Q: What kind of surface does the binder cover?

A: A largely helical patch on a DUF7344 domain-containing protein from Natrialbaceae, mixing greasy side chains with charged ones. The binder is a nanobody. Every structure and binding change here comes from computer prediction, not measurement.

Q: Here are the sequences, each numbered sequentially rather than by an antibody scheme.

Target: MDHNDCNSDGSATEAECYFTNLEGSLSTDAILELLTHPYRRAILQYLIDASDETATIDGVTTHLVDRESRQSDDRSDRDRLEIAIIHIHLPMLSEKGIVEYDVRSREIRYRRHEGLEALLGCLRALDST

Starting binder: QVQLVESGGGLVQPGGSLRLSCAASGSISSINVRGWYRQAPGKQRELVAHIGSDGLSDYADSVKGRFTISRDNAKNTVYLQMNSLKPEDTAVYYCNEERFSSDPSSWNPYGVAESWGQGTQVTVSS

The predicted pose of the binder on its target:
Amino acid sequence: MDHNDCNSDGSATEAECYFTNLEGSLSTDAILELLTHPYRRAILQYLIDASDETATIDGVTTHLVDRESRQSDDRSDRDRLEIAIIHIHLPMLSEKGIVEYDVRSREIRYRRHEGLEALLGCLRALDST
Amino acid sequence: QVQLVESGGGLVQPGGSLRLSCAASGSISSINVRGWYRQAPGKQRELVAHIGSDGLSDYADSVKGRFTISRDNAKNTVYLQMNSLKPEDTAVYYCNEERFSSDPSSWNPYGVAESWGQGTQVTVSS
Repeated sequence: MDHNDCNSDGSATEAECYFTNLEGSLSTDAILELLTHPYRRAILQYLIDASDETATIDGVTTHLVDRESRQSDDRSDRDRLEIAIIHIHLPMLSEKGIVEYDVRSREIRYRRHEGLEALLGCLRALDST
Repeated sequence: QVQLVESGGGLVQPGGSLRLSCAASGSISSINVRGWYRQAPGKQRELVAHIGSDGLSDYADSVKGRFTISRDNAKNTVYLQMNSLKPEDTAVYYCNEERFSSDPSSWNPYGVAESWGQGTQVTVSS
């Protein structure tokens, strides 16, 4: 590990912060783990497409229901999906610093990550072939 | 296997309060979500409130501000405090647990099992 690159005093220069964050905060394996689940991929794509990179739990849940439940409008299926988003998928994304979830407002904020977006784009291209 | 036992239902006058309990026994799961659902006669079962092992909770709009879900992890028990009860709250209340696996060797990272209680009747009437 290059000690000097990672431990400069928290200087706000964009080049230093960007390099440190990429090297010290999120590995390729961590990105791949986040992208293995289709729900997490759908959540991320929805957030990436949002105009201000924010969404509500209700908006995300509706988006996933529309993608997954073309044959069923069962309300209990929606509730189970929302529960999984709140308690499983968002915490996994938040643990890696990719999203922030405000429980009171029920709002999700996406924190841009170029490597994750590049890999997600590749995975989407594979799914379309 | 997880077994769920509800208690605390009964007959109460409008404006009254009840506290439901749901004790869990059986297999240990580190990642779970406990919830309360209700089903009134002739209606579909609806989610009332849920709380995860993460401590996060949420509520249906119809009960926000009146009902509070909580959990006591030491007793493996989830509670639903129901205040300001209305006749519309009359239903059979069911507790539920959805278990999730975080085991890296698990094939299914979604919910792996669901358990339901037998239900407890809540009746709000004069």

Each round edits the baseline, the best design so far. First come Asp58Gln and Pro109Tyr. In CDR2, Asp58 forms a salt bridge with target Arg106 but lies near the like-charged Glu82; in CDR3, Pro109 grazes target His37. Is the predicted binding tighter or looser?

A: Neither, so the baseline stays. Gln58 hydrogen-bonds to target Tyr101 and Arg106, and Tyr109 rests against target Tyr39 and Glu68. Losing a repulsion along with a salt bridge may be an even trade.

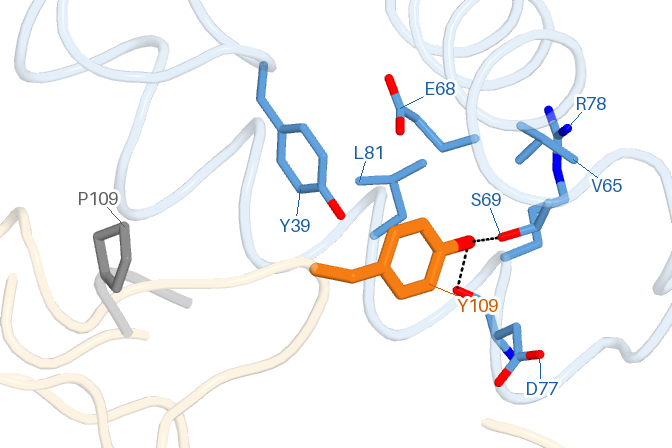
Pro109Tyr near target Tyr39 and Glu68, with the old binder laid onto the new pose; old side chains are gray, new ones orange and target residues blue. Dashes in these pictures mark polar contacts in a single prediction; the text goes by what most predictions agree on, which may be fewer bonds.

Q: Ile51Asn with Asp54Tyr, in CDR2: good idea or bad? Ile51 brushes target His87, and Asp54 hydrogen-bonds to it.

A: Neither, really. Predicted binding holds steady, and both are dropped. Asn51 stays marginal, while Tyr54 lies against target Ile88 and Pro91. The backbone of binder Gly52 now bonds to His87, perhaps replacing the lost bond.

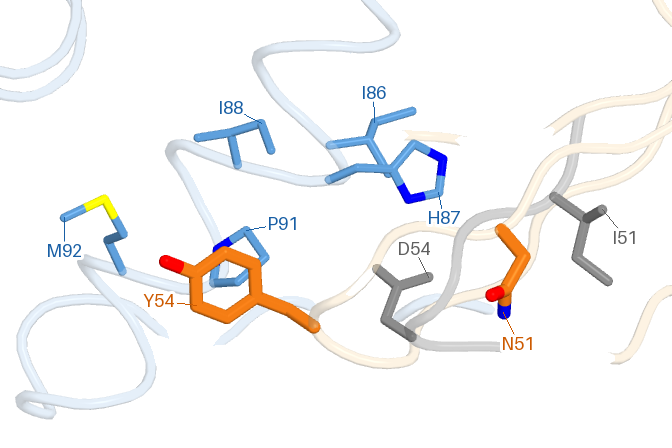
Ile51Asn and Asp54Tyr beside target His87, Ile88 and Pro91.

Q: Gly52 only skims target His87, next to Asp54's hydrogen bond. Would Gly52Glu with Asp54Glu be expected to raise or lower binding?

A: Lower it sharply, most likely. The variant has no reliable modelled placement, so there are no contacts to read, and this round cannot separate the edits.

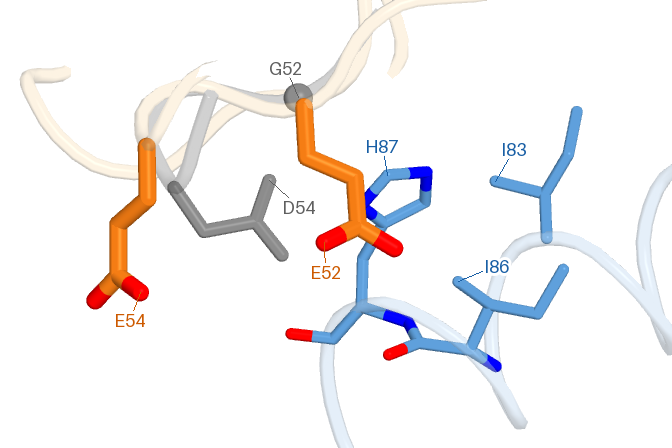
Gly52Glu and Asp54Glu laid onto the earlier design's pose, near target Ile83, Ile86 and His87.

Q: How would predicted binding shift with Ile31Val? This CDR1 residue just reaches target Ile88.

A: It would probably not shift, and Ile31 stays. Valine makes the same faint contact, so the missing methyl seems to matter little in this pose.

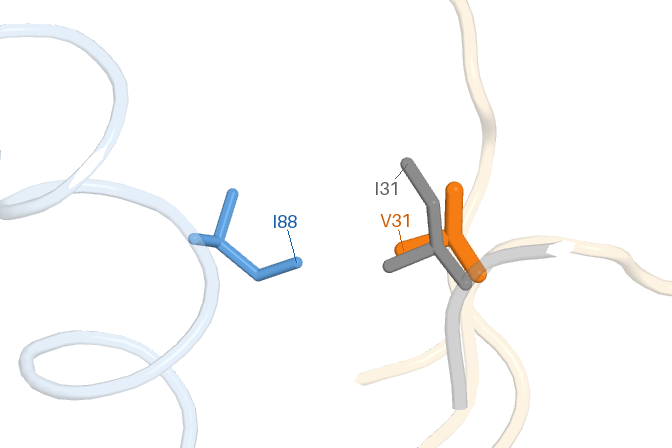
Ile31Val beside target Ile88.

Q: Is Gly52Ala alone, at that light contact with target His87, predicted to be a tighter or a looser binder?

A: Far looser, by prediction, with no dependable pose. Since both alanine and glutamate fare badly, there may be no room for a side chain, or the loop may need a backbone shape that favors glycine.

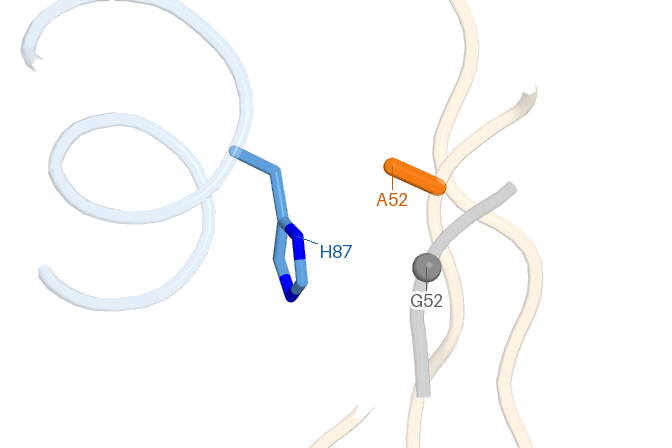
Gly52Ala beside target His87.

Q: Asp54Arg with Glu98Leu: good idea or bad? Asp54 bonds to target His87, and Glu98, in CDR3, pairs with target Arg80.

A: Good idea: predicted affinity rises, and this becomes the baseline. Arg54 forms a salt bridge with target Glu95, while Leu98 nestles against target Arg80 and Ile83. Binder Trp107 also gains contact with target His37. The new charge pair and the greasy contact could each help, but neither edit is tested alone.

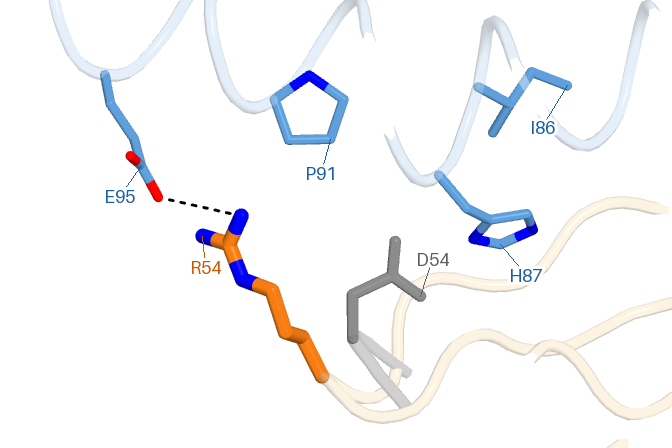
Asp54Arg near target His87, Pro91 and Glu95.

Q: Would Pro104Leu be expected to raise or lower binding? This CDR3 proline leans on target Thr36.

A: Neither, most likely, so proline stays. Leu104 finds no lasting partner, which suggests the Thr36 contact is dispensable.

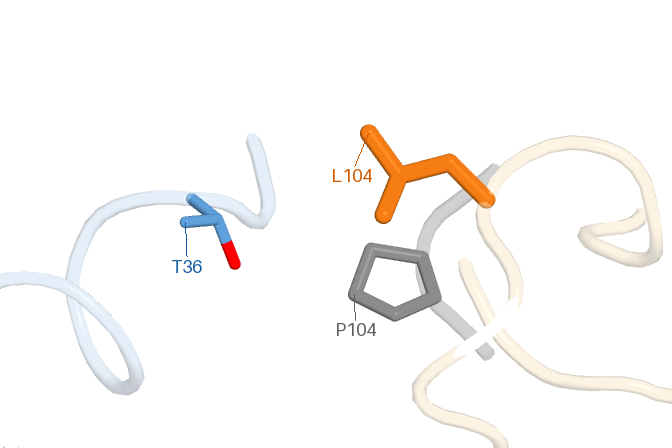
Pro104Leu near target Thr36.

Q: Val33, in CDR1, sits against target Ile83 and His87. How would modelled binding shift with Val33Leu?

A: It would likely weaken greatly, and no trustworthy pose emerges. Leucine is just as greasy but longer and differently branched, so the space is probably too snug for it.

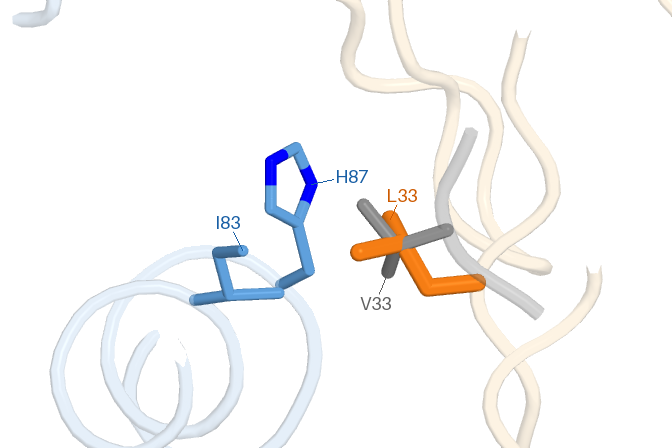
Val33Leu beside target Ile83 and His87.

Q: Ser57, in CDR2, grazes target Val103. Is Ser57Gly predicted to be tighter or looser?

A: Neither; computed affinity matches the baseline, which stands. Glycine keeps the slight contact, though binder Leu56 leaves target Ile86. The serine side chain appears to add little.

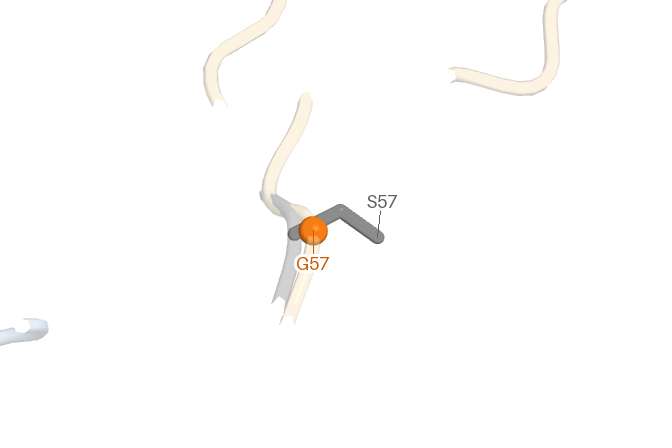
Ser57Gly, with no target residue close enough to be drawn.

Q: Arg99Tyr, where the CDR3 arginine has no steady partner on the target: good idea or bad?

A: Good idea, as modelled affinity rises, and it joins the baseline. Tyr99 itself only brushes target Ile88, but the pose shifts. Binder Ile31 now meets target Pro91 and Met92, and binder Phe100 reaches Met92 too. Some contacts go, including Arg54's salt bridge with target Glu95. The benefit seems indirect, from reseating the binder on this hydrophobic patch.

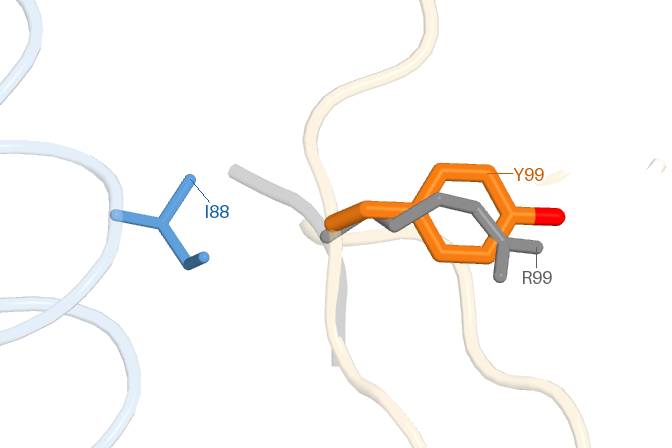
Arg99Tyr near target Ile88, with the old binder laid onto the new pose.

Q: Would Leu56Phe with Tyr110His be predicted to raise or lower binding? Leu56, in CDR2, touches target His87 and Val103. Tyr110, in CDR3, lies against target Arg70, Arg80 and Leu81 and hydrogen-bonds to Asp77.

A: Lower it a great deal, most likely. Phe56 adds contacts with target Ile86 and Tyr101, but His110 keeps only the Asp77 bond. The pose shifts, pulling binder Ile31 and Phe100 off target Met92. That lost packing may be the cost, and the return of Arg54's salt bridge does not rescue it.

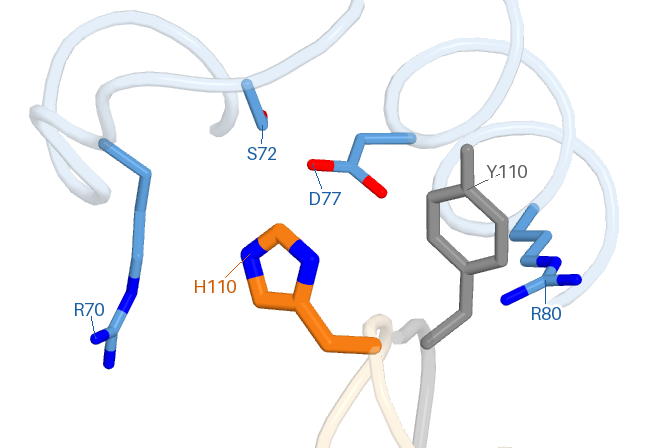
Tyr110His near target Arg70, Asp77 and Arg80, with the old binder laid onto the new pose.

Q: In the baseline, Arg54 rests on target Pro91 and hydrogen-bonds to its backbone. How would computed binding shift with Arg54Met?

A: It would likely weaken, so arginine stays. Met54 has no stable contact, and binder Pro109 and Tyr110 lose touch with target Arg70. Methionine is long but cannot donate that side-chain hydrogen bond, which may explain the loss.

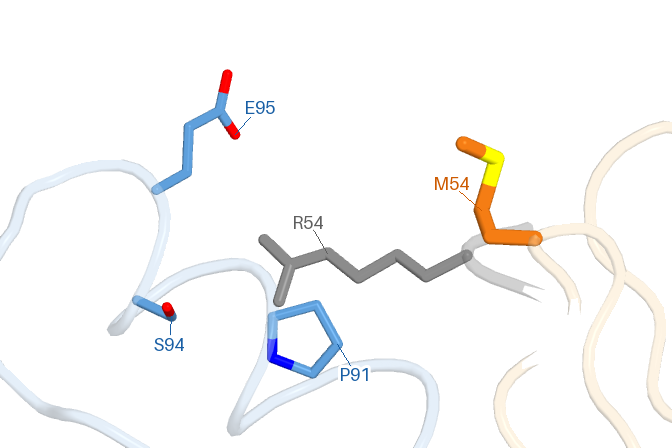
Arg54Met near target Pro91, Ser94 and Glu95.

Q: Is Tyr110His alone expected to be tighter or looser, given tyrosine's spread across target Arg70, Asp77, Arg80 and Leu81?

A: Looser, by prediction, though less so than with Leu56Phe alongside. His110 still bonds to Asp77 but misses the others, so the larger ring's packing appears to matter. Tyrosine stays.

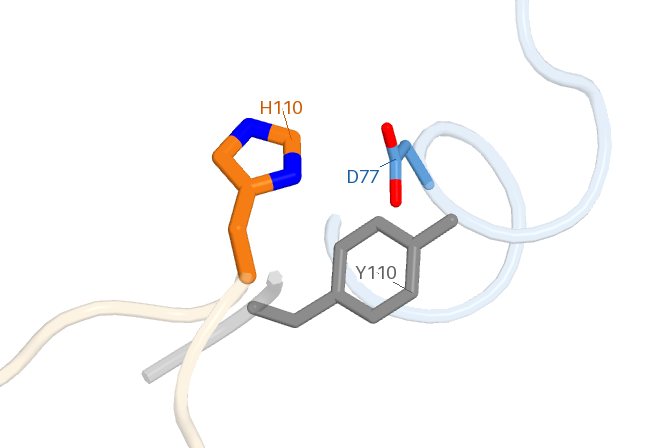
Tyr110His beside target Asp77, with the old binder laid onto the new pose.

Q: Phe100Asp: good idea or bad? This CDR3 ring lies against target Arg40 and Met92.

A: Good idea: predicted affinity rises, giving a new baseline. Asp100 forms a salt bridge with Arg40 while still touching Met92. Binder Val33 gains target Ile88, though Tyr110 slips off target Arg70. An opposite charge probably suits Arg40 better than a ring does.

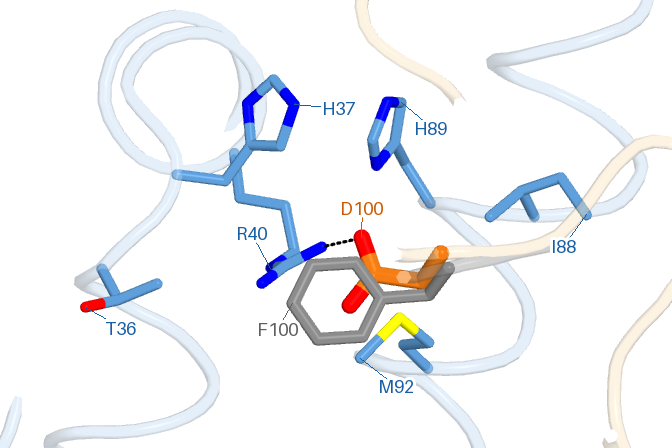
Phe100Asp among target His37, Arg40, Ile88 and Met92.

Q: Would Tyr110Lys be expected to raise or lower binding? The tyrosine now bonds to target Asp77 and lies along Arg80 and Leu81.

A: Lower it, most likely, so it is dropped. Lys110 makes a salt bridge with Asp77 but loses Arg80 and Leu81. As with histidine, holding Asp77 seems insufficient without tyrosine's broad packing.

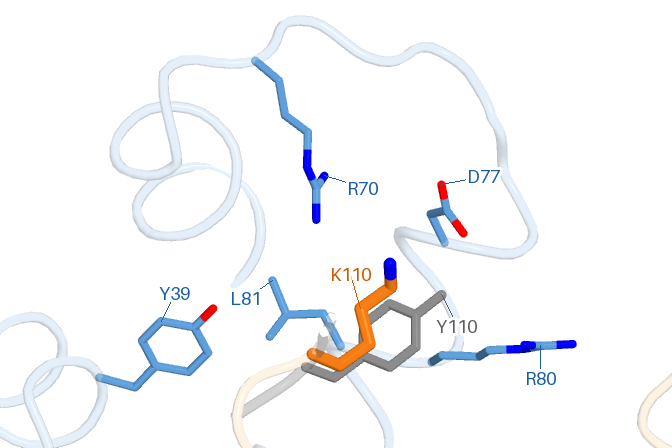
Tyr110Lys near target Asp77, Arg80 and Leu81.

Q: How would predicted binding shift with Asn32Phe? This CDR1 asparagine skims target His87 and Ile88.

A: Probably not at all, and the baseline stands. Phe32 stays just as peripheral, so its bulk apparently finds nothing to fill.

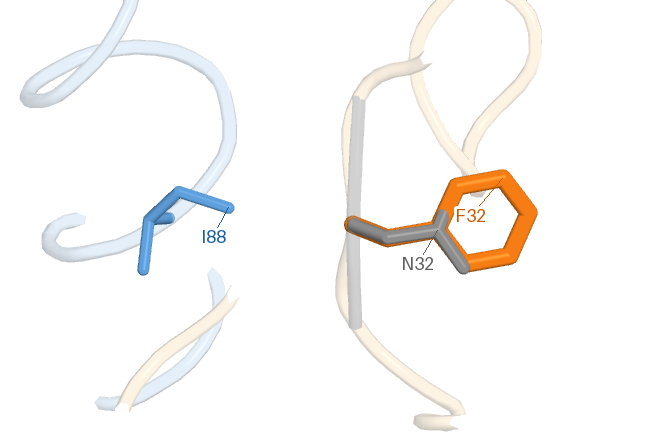
Asn32Phe near target Ile88.

Q: Is Ser57Ala with Pro109Lys modelled as tighter or looser? Ser57 now has no regular target contact, and Pro109's backbone hydrogen-bonds to target Arg70.

A: Neither, by prediction, so both are left behind. Ala57 remains unengaged. Lys109 pairs with target Asp77, and its backbone bonds to target Tyr39 instead. However, binder His50 loses its hydrogen bond to target His87, so gains and losses may cancel.

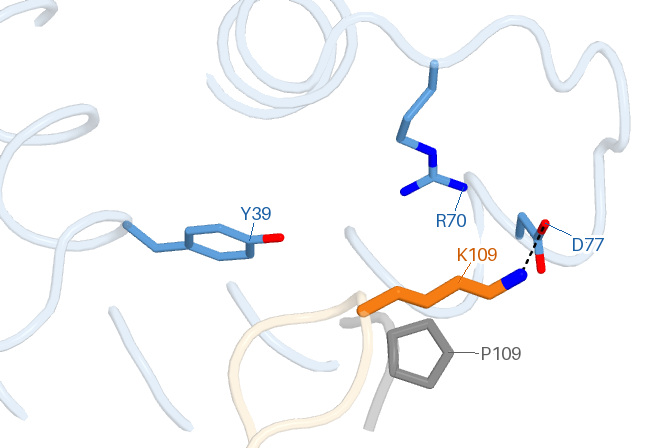
Pro109Lys near target Tyr39, Arg70 and Asp77.

Q: Ser53Phe, at a CDR2 position with no steady hold on the target: good idea or bad?

A: Neither, really; modelled binding holds steady and serine stays. Phe53 settles against target Pro91 while binder Arg54 loses its packing there, so one contact seems merely to replace another.

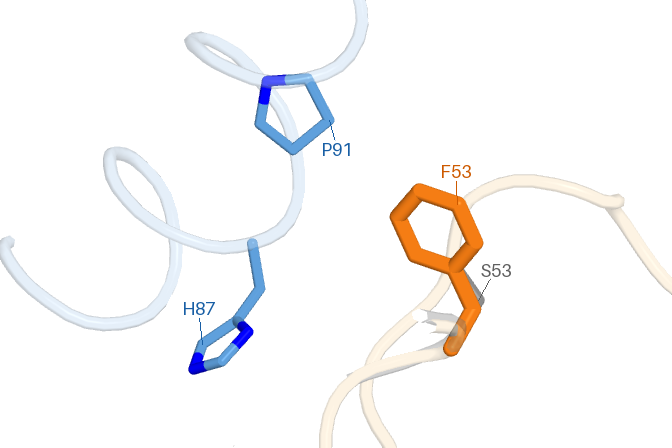
Ser53Phe near target His87 and Pro91.

Q: Which design comes out best overall?

A: The one carrying Asp54Arg, Glu98Leu, Arg99Tyr and Phe100Asp. It is predicted to bind far better than the start, with a confidently modelled interface.

Final binder: QVQLVESGGGLVQPGGSLRLSCAASGSISSINVRGWYRQAPGKQRELVAHIGSRGLSDYADSVKGRFTISRDNAKNTVYLQMNSLKPEDTAVYYCNELYDSSDPSSWNPYGVAESWGQGTQVTVSS

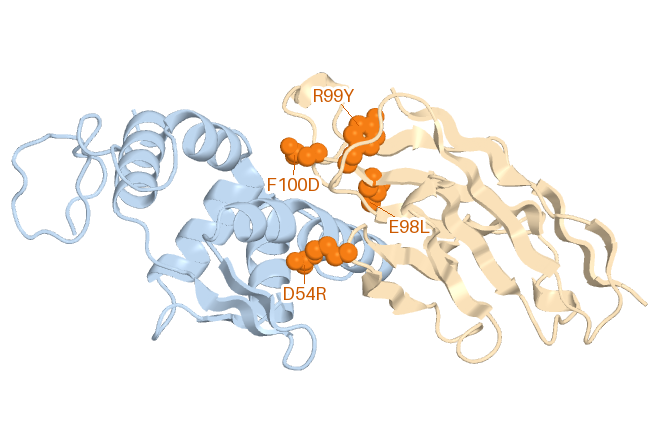
The whole final complex, with the target pale blue, the binder pale orange and side chains that differ from the start as orange spheres.

Q: What does this target want from a binder?

A: The predictions favor close-fitting hydrophobic side chains over its helical center. Binder Ile31, Val33 and Val112 together cover target Ile83, Ala84, Ile88, Pro91 and Met92, while binder His50 and Leu56 meet target His87. Binder Trp107 covers target His37 and Pro38. Around these, the predictions favor well-placed polar partners: Asp100 for target Arg40, Glu114 for target Arg80, and arginine over methionine at 54, beside target Pro91. They favor tyrosine at 110, where it both bonds to target Asp77 and covers Arg80 and Leu81, and at 99, where it seems to influence the pose.

They disfavor replacing binder Gly52, enlarging Val33 to leucine, or trading Tyr110 for histidine or lysine. The edits tried at binder positions 32, 53, 57, 58, 104 and 109 leave predicted binding about the same, so a new contact is no guarantee of a gain, especially when it displaces another.